Q: What surface does this minibinder cover on its target, the beta subunit of L(+)-tartrate dehydratase from Tindallia?

Target sequence: MKRILSTPLTEEVVEKLSIGDVFYLNGHIVTSRDMAHQHFLAKKNEIPANLKNGAVFHAGPIVKQDEEGQYQMISVGPTTSMRMETLAKEFMESTGIRLMVGKGGMGKRTTEACQRNKVIHCMIPGGCAVSIAHQIVAIEKVEWLELGMPEALWFCRVEELGPLVVTIDTKGNNLFANNRILYQKRKEEALANLKNQVRFLSNDYRR

Starting binder: DDDDDRRLSSSELRRSILRKLIRFVFSILDPDDAEKYAKIVRELRGDGVDLEDIVVFILSIFVDEDVVDEILSIVDEVLD

Computed backbone of the complex, before any changes:
Amino acid sequence: MKRILSTPLTEEVVEKLSIGDVFYLNGHIVTSRDMAHQHFLAKKNEIPANLKNGAVFHAGPIVKQDEEGQYQMISVGPTTSMRMETLAKEFMESTGIRLMVGKGGMGKRTTEACQRNKVIHCMIPGGCAVSIAHQIVAIEKVEWLELGMPEALWFCRVEELGPLVVTIDTKGNNLFANNRILYQKRKEEALANLKNQVRFLSNDYRR
Amino acid sequence: DDDDDRRLSSSELRRSILRKLIRFVFSILDPDDAEKYAKIVRELRGDGVDLEDIVVFILSIFVDEDVVDEILSIVDEVLD
């Protein structure tokens, strides 16, 4: 049974979530990646929309207009959230968002800001950009299109966007931080082992 | 030609490799971490999440995106 949450996301709702929790999002999300975050800061934290209690998707869409002039999401590739690490604190403080979604995790600066501002970060595991685009059921508007299609703010309505796995909660916990440090020594051995095991599982006709 | 009926299909072999990757990652975890991630994996599987997406999730906890891509590229290579 899927856990469904809907925007707007209250502080009370996000405070109940813990790292490792899985949910799916209904409602609204705005795409914003590198240049949109930078443009936001250059514009003195002014966003041409109310994002309070909303969600931002670290993503670079490909969009087309159909014959009726309506925008259609063709693909929406998640962007590595860590690229926004230096900008995320100011972004969440100024916008009042409750949810950031992206690929991979984020760092200590963002983790501390999430605790202070009652914001969470989630990753979308894997995900074909076309598959994710099917969960975006409408595009309602675009802002900052002069930044280019993947960098513009695309305001999207979503149905069961996910799975979303909580990677940073509002309590200062970060799913990625402890594991990468704790298993660093084992990681090098594990990667070599994984590559060898993958090669052993195929049919072997060499020699 | 070795058109061997005993060979797994490409899809079956891929799933077998992906399951072994998950088992291998879990074999290196301490028990508390293993239980934590197993709970997440069970929830994702119960939701019908594709096995490859679950593998990406598990690997991304430990390694950067480019390493995850490298591992999956090796899976693709051995299936060709």

A: It covers a helical stretch near the target's C-terminus, plus neighboring strands and loops. Structures and effects alike come from comparing predicted complexes, not from measurement. Each candidate is built on, and judged against, the reference, the best design so far.

Q: What does K36R+F62Y do? Binder Lys36 has no steady contact, while Phe62, in helix 4, lies against the target's Asn179 and Tyr183.

A: The pair is computed to be favorable and becomes the reference. Arg36 reaches target Leu175, and Tyr62 meets Tyr183, Ala190 and Leu194. Either could help by covering nonpolar surface.

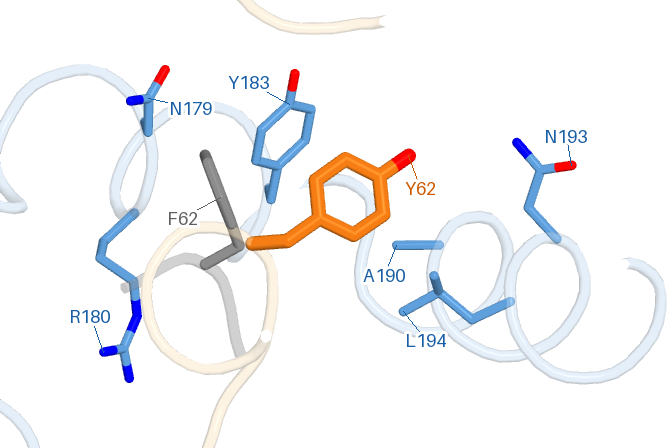
F62Y near target Tyr183, Ala190 and Leu194, with the old side chain gray, the new orange and target residues blue. Each close-up shows one of several predicted models, with close polar atoms joined by dashes; the text counts only contacts that most of the models share.

Q: And F24N+D47L+Y62W? Binder Phe24 rests on target Asn193, Leu194 and Gln197, Asp47 hydrogen-bonds to target Tyr24, and Tyr62 sits as just described.

A: The computed effect is about neutral, so the reference stays. Asn24 hydrogen-bonds to Gln197, Leu47 trades its bond for packing, and Trp62 shifts to target Lys187. Gains and losses may cancel.

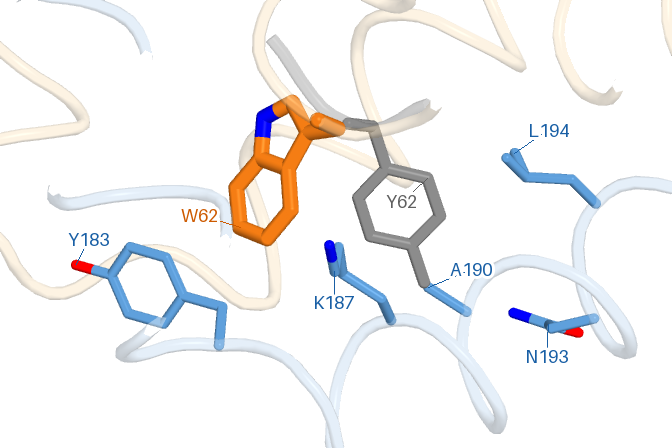
Y62W near target Tyr183, Lys187 and Ala190.

Q: What about K20P+E43T+F57W? Binder Lys20 touches target Leu201, Glu43 touches Val22, and Phe57 nestles among Met123, Pro125, Val165, Leu175 and Phe176.

A: This candidate is far less likely to bind, by the model. Trp57 retains only Met123 and Val165, suggesting a poor fit, and Pro20 may distort helix 2.

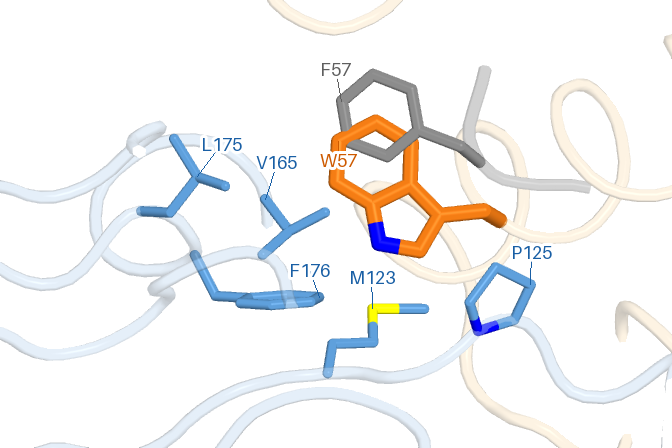
F57W near target Met123, Val165 and Leu175.

Q: How does D47E+V56F fare? Binder Asp47 bonds to target Tyr24, and Val56 grazes Pro125.

A: It is computed to be unfavorable. Glu47 keeps the bond and Phe56 reaches target Lys103 and Met123, so the contacts leave the decline unexplained.

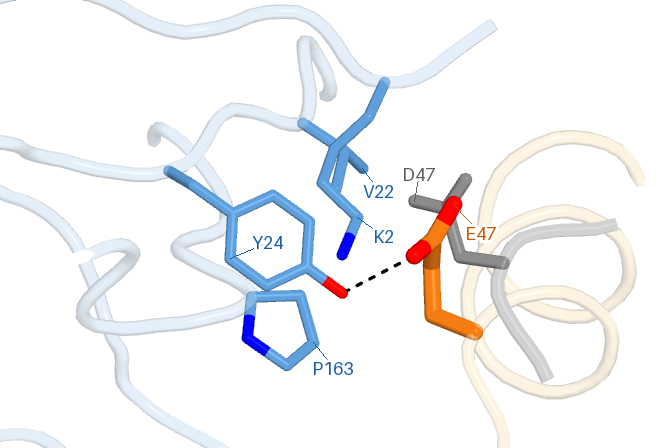
D47E near target Lys2 and Tyr24.

Q: And L8K+V25T+I40V? Binder Leu8 leans on target Tyr205, Val25 brushes Leu194, and Ile40 lies on Gly20 and Leu175.

A: By the model, binding is much less likely. Lys8 and Thr25 have no steady contact, Val40 shifts to target Val22, and binder Asp47 loses its bond. Giving up nonpolar packing may be the cost.

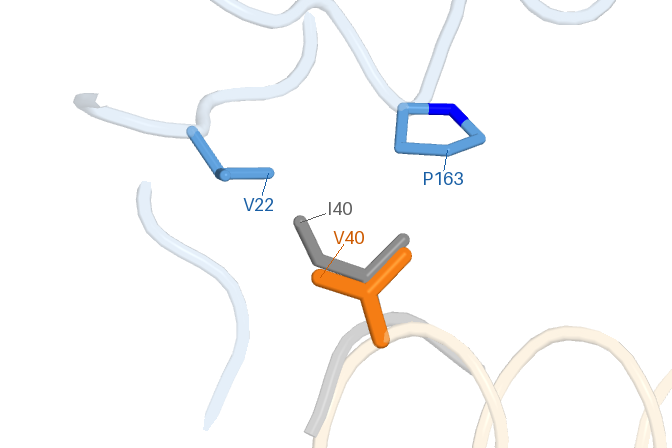
I40V near target Val22 and Pro163, with the old binder laid onto the new pose.

Q: What of L13I+E43L+V56A? These binder positions touch target Tyr205, Val22 and, faintly, Pro125, respectively.

A: The set is computed to be unfavorable. Ile13 and Leu43 keep their partners, but Ala56 loses contact and binder Tyr62 leaves target Ala190, perhaps loosening the fit.

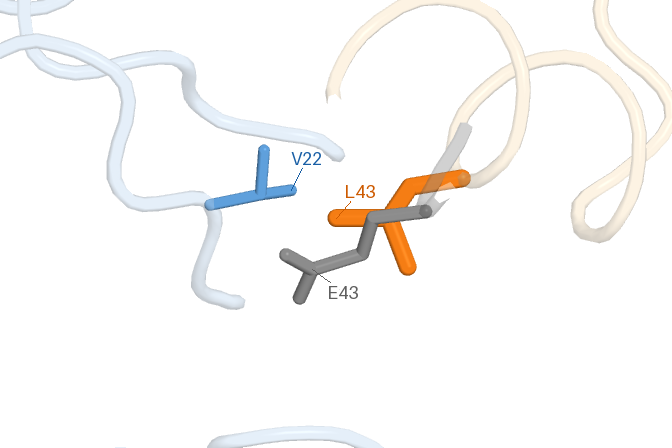
E43L beside target Val22.

Q: What happens with F24Y+E65I? Binder Phe24 rests on target Asn193, Leu194 and Gln197; Glu65, in helix 5, touches Lys103 and bonds to Gly104's backbone.

A: The model makes this candidate less likely to bind. Tyr24 adds a hydrogen bond to Asn193, but Ile65 only packs against target Thr80 and Lys103, a patch that may prefer a carboxylate.

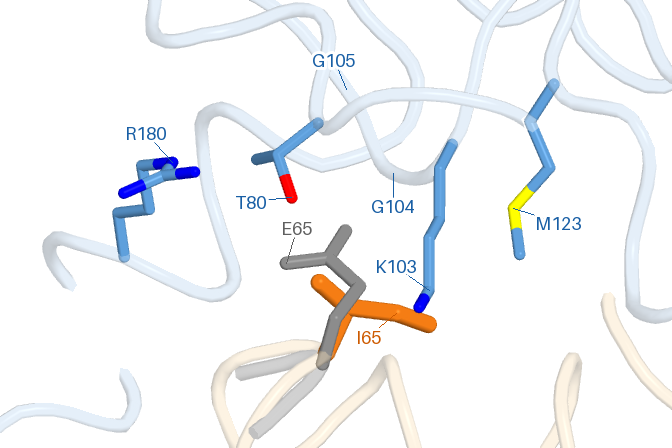
E65I near target Thr80, Lys103 and Gly104.

Q: And K20R+E43Q+I74L? Binder Lys20 meets target Leu201, Glu43 meets Val22, and Ile74 lies along Lys195, Val198 and Arg199.

A: This one is more likely to bind, by the model, and becomes the reference. Gln43 and Leu74 keep their partners, while Arg20 adds a hydrogen bond to target Gln197, a plausible but unisolated contribution.

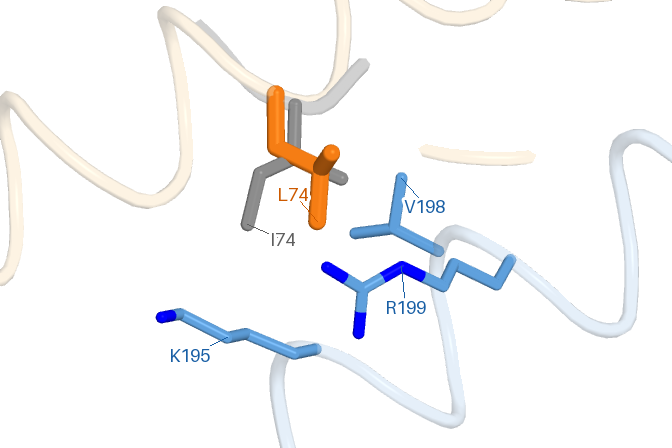
I74L near target Lys195, Val198 and Arg199.

Q: What does L13R+V63F+D80N do? Binder Leu13 grazes target Leu201, the loop residue Val63 touches Tyr183, and Asp80 has no steady partner.

A: It is computed to be unfavorable. Phe63 spreads across target Lys187, Ala190, Leu191 and Leu194, and Arg13 meets Tyr205. However, binder Arg20 and Glu65 lose their bonds to Gln197 and Gly104, possibly outweighing that packing.

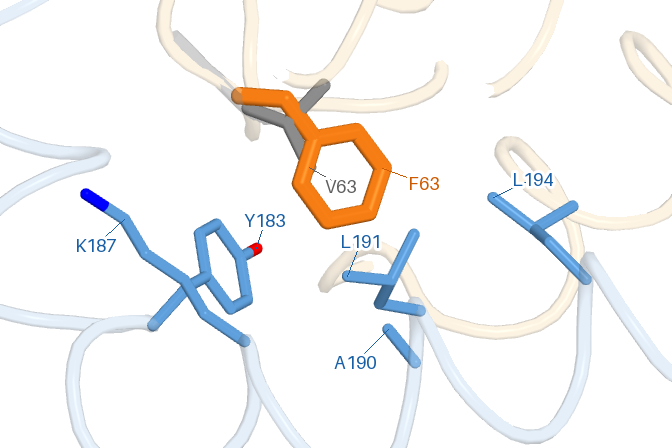
V63F near target Ala190, Leu191 and Leu194.

Q: How about D4S+E65Y+L74S? Binder Asp4 brushes target Arg207, Glu65 contacts Thr80, Lys103 and Gly104, and Leu74 covers Lys195, Val198 and Arg199.

A: Binding is less likely, by the model. Ser4 makes no steady contact, Tyr65 keeps only Lys103, and Ser74 hardly reaches the target helix, probably leaving Val198 less covered.

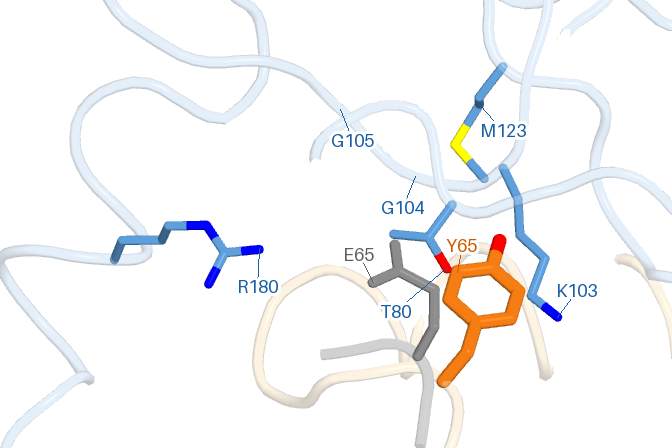
E65Y near target Thr80, Lys103 and Gly104.

Q: And I40T+I61V+V63F? Binder Ile40 lies on target Gly20 and Leu175, Ile61 on Phe176, and Val63 on Tyr183.

A: The combination is computed to be favorable and is carried forward as the reference. Thr40 hydrogen-bonds to Gly20's backbone, Val61 keeps Phe176, and Phe63 covers target Ala190, Leu191 and Leu194. Both bond and burial could help, but V63F also appears in an unfavorable candidate, so its companions evidently matter.

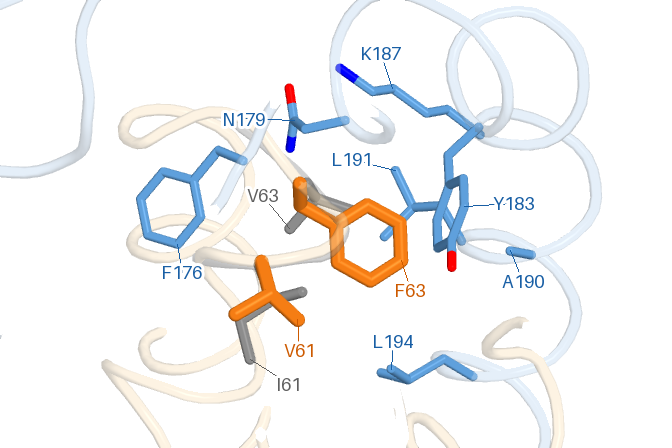
V63F and I61V near target Phe176, Ala190, Leu191 and Leu194.

Q: What about S16L+S60M? Binder Ser16 has no steady contact; Ser60 touches target Met123 and Phe176, with a backbone hydrogen bond to Asn179.

A: The candidate is about as likely to bind, by the model, and the reference stands. Leu16 finds target Tyr205, and Met60 swaps Phe176 for Lys103 while keeping the bond. The extra bulk seems merely tolerated.

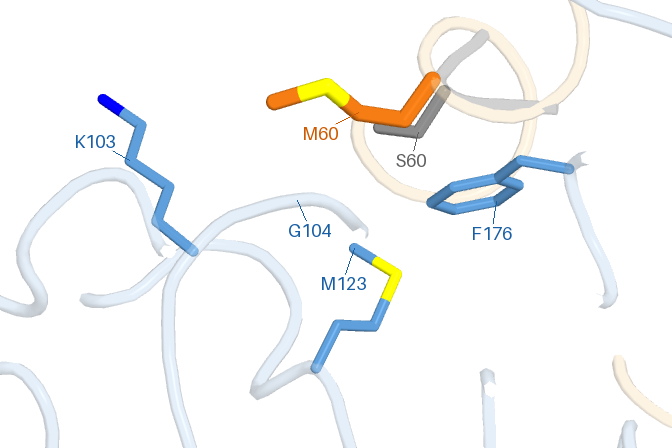
S60M near target Lys103, Met123 and Phe176.

Q: And D30Y+Y62H+E65M? Binder Asp30 and Glu65 form salt bridges with target Arg186 and Lys103, respectively; Tyr62 spans Tyr183, Lys187 and Ala190.

A: These changes are computed to be unfavorable. Tyr30 meets target Leu182, His62 keeps only Tyr183, and Met65 just packs on Lys103. Lost charge pairing and reduced packing are both plausible causes.

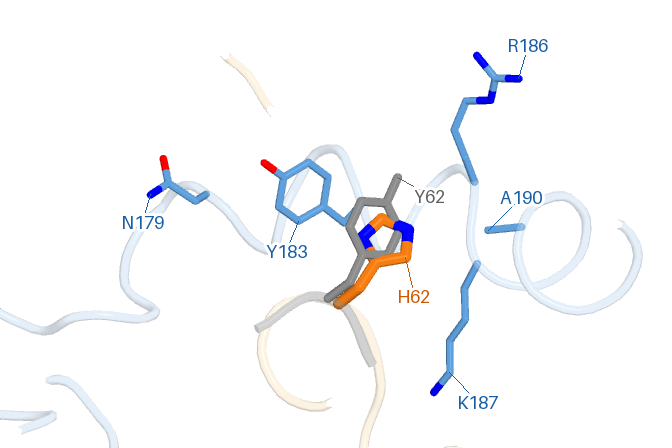
Y62H near target Tyr183, Lys187 and Ala190.

Q: How does L13R+F24K+L79V fare? Binder Leu13 touches target Tyr205, Phe24 covers Ala190, Asn193, Leu194 and Gln197, and Leu79 makes a backbone hydrogen bond with Arg206.

A: It is less likely to bind, by the model. Arg13 keeps Tyr205, Val79 loses contact, and Lys24 retains only Leu194. A charge may suit that partly nonpolar patch poorly.

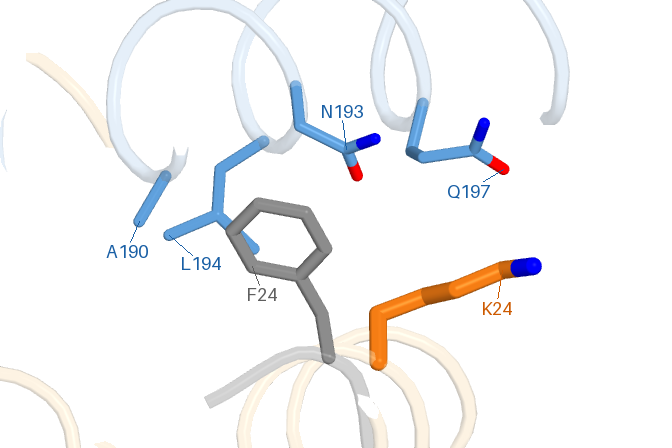
F24K near target Ala190, Leu194 and Gln197.

Q: What of V49E+F57Y+D64L? Binder Val49 touches target Pro163, Phe57 sits on Met123, Val165 and Leu175, and Asp64 forms salt bridges with Arg180 and Lys187.

A: The result is computed to be unfavorable. Glu49 gains a hydrogen bond to target Tyr24 and Tyr57 keeps its partners, but Leu64 gives up the salt bridges, a likely cost.

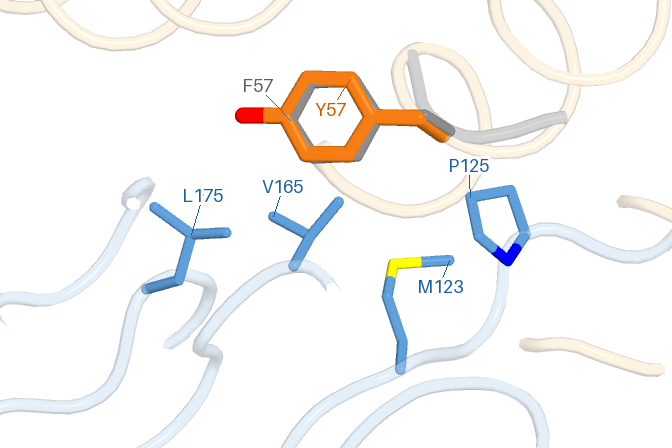
F57Y near target Met123, Val165 and Leu175.

Q: Which design comes out best?

A: The one carrying K20R+K36R+I40T+E43Q+I61V+F62Y+V63F+I74L. By the model, it is far more likely to bind than the start, and its interface is confidently predicted.

Its sequence: DDDDDRRLSSSELRRSILRRLIRFVFSILDPDDAERYAKTVRQLRGDGVDLEDIVVFILSVYFDEDVVDEILSLVDEVLD

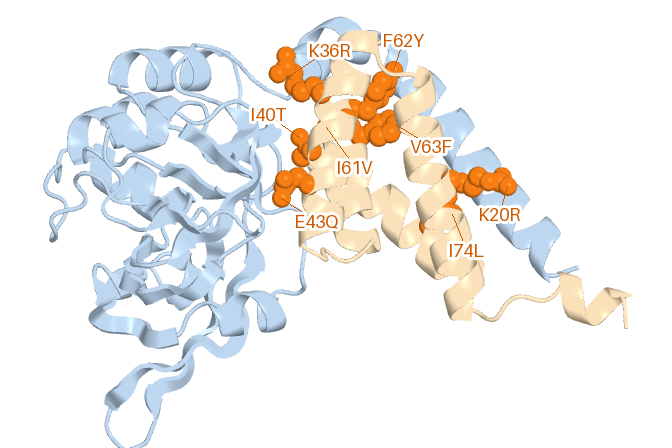
The whole final complex, target pale blue and binder pale orange, with side chains that differ from the start as orange spheres.

Q: What does this target want from a binder?

A: The predictions favor nonpolar cover along the target's helical stretch: binder Phe24, Tyr62 and Phe63 around Ala190, and aliphatic side chains at 71, 74 and 78 along Leu194 and Val198. Binder Phe57 suits the patch formed by target Met123, Val165 and Leu175.

They also favor acids at binder positions 30, 64 and 65, facing target Arg186, Arg180 and Lys187, and Lys103, respectively, plus a small hydrogen-bonding side chain at 40 near target Gly20.

Things to avoid are removing those acids, putting proline in helix 2, enlarging Phe57, and making positions 8, 25 or 74 polar. Since every change comes bundled with others, each single-position preference remains an inference.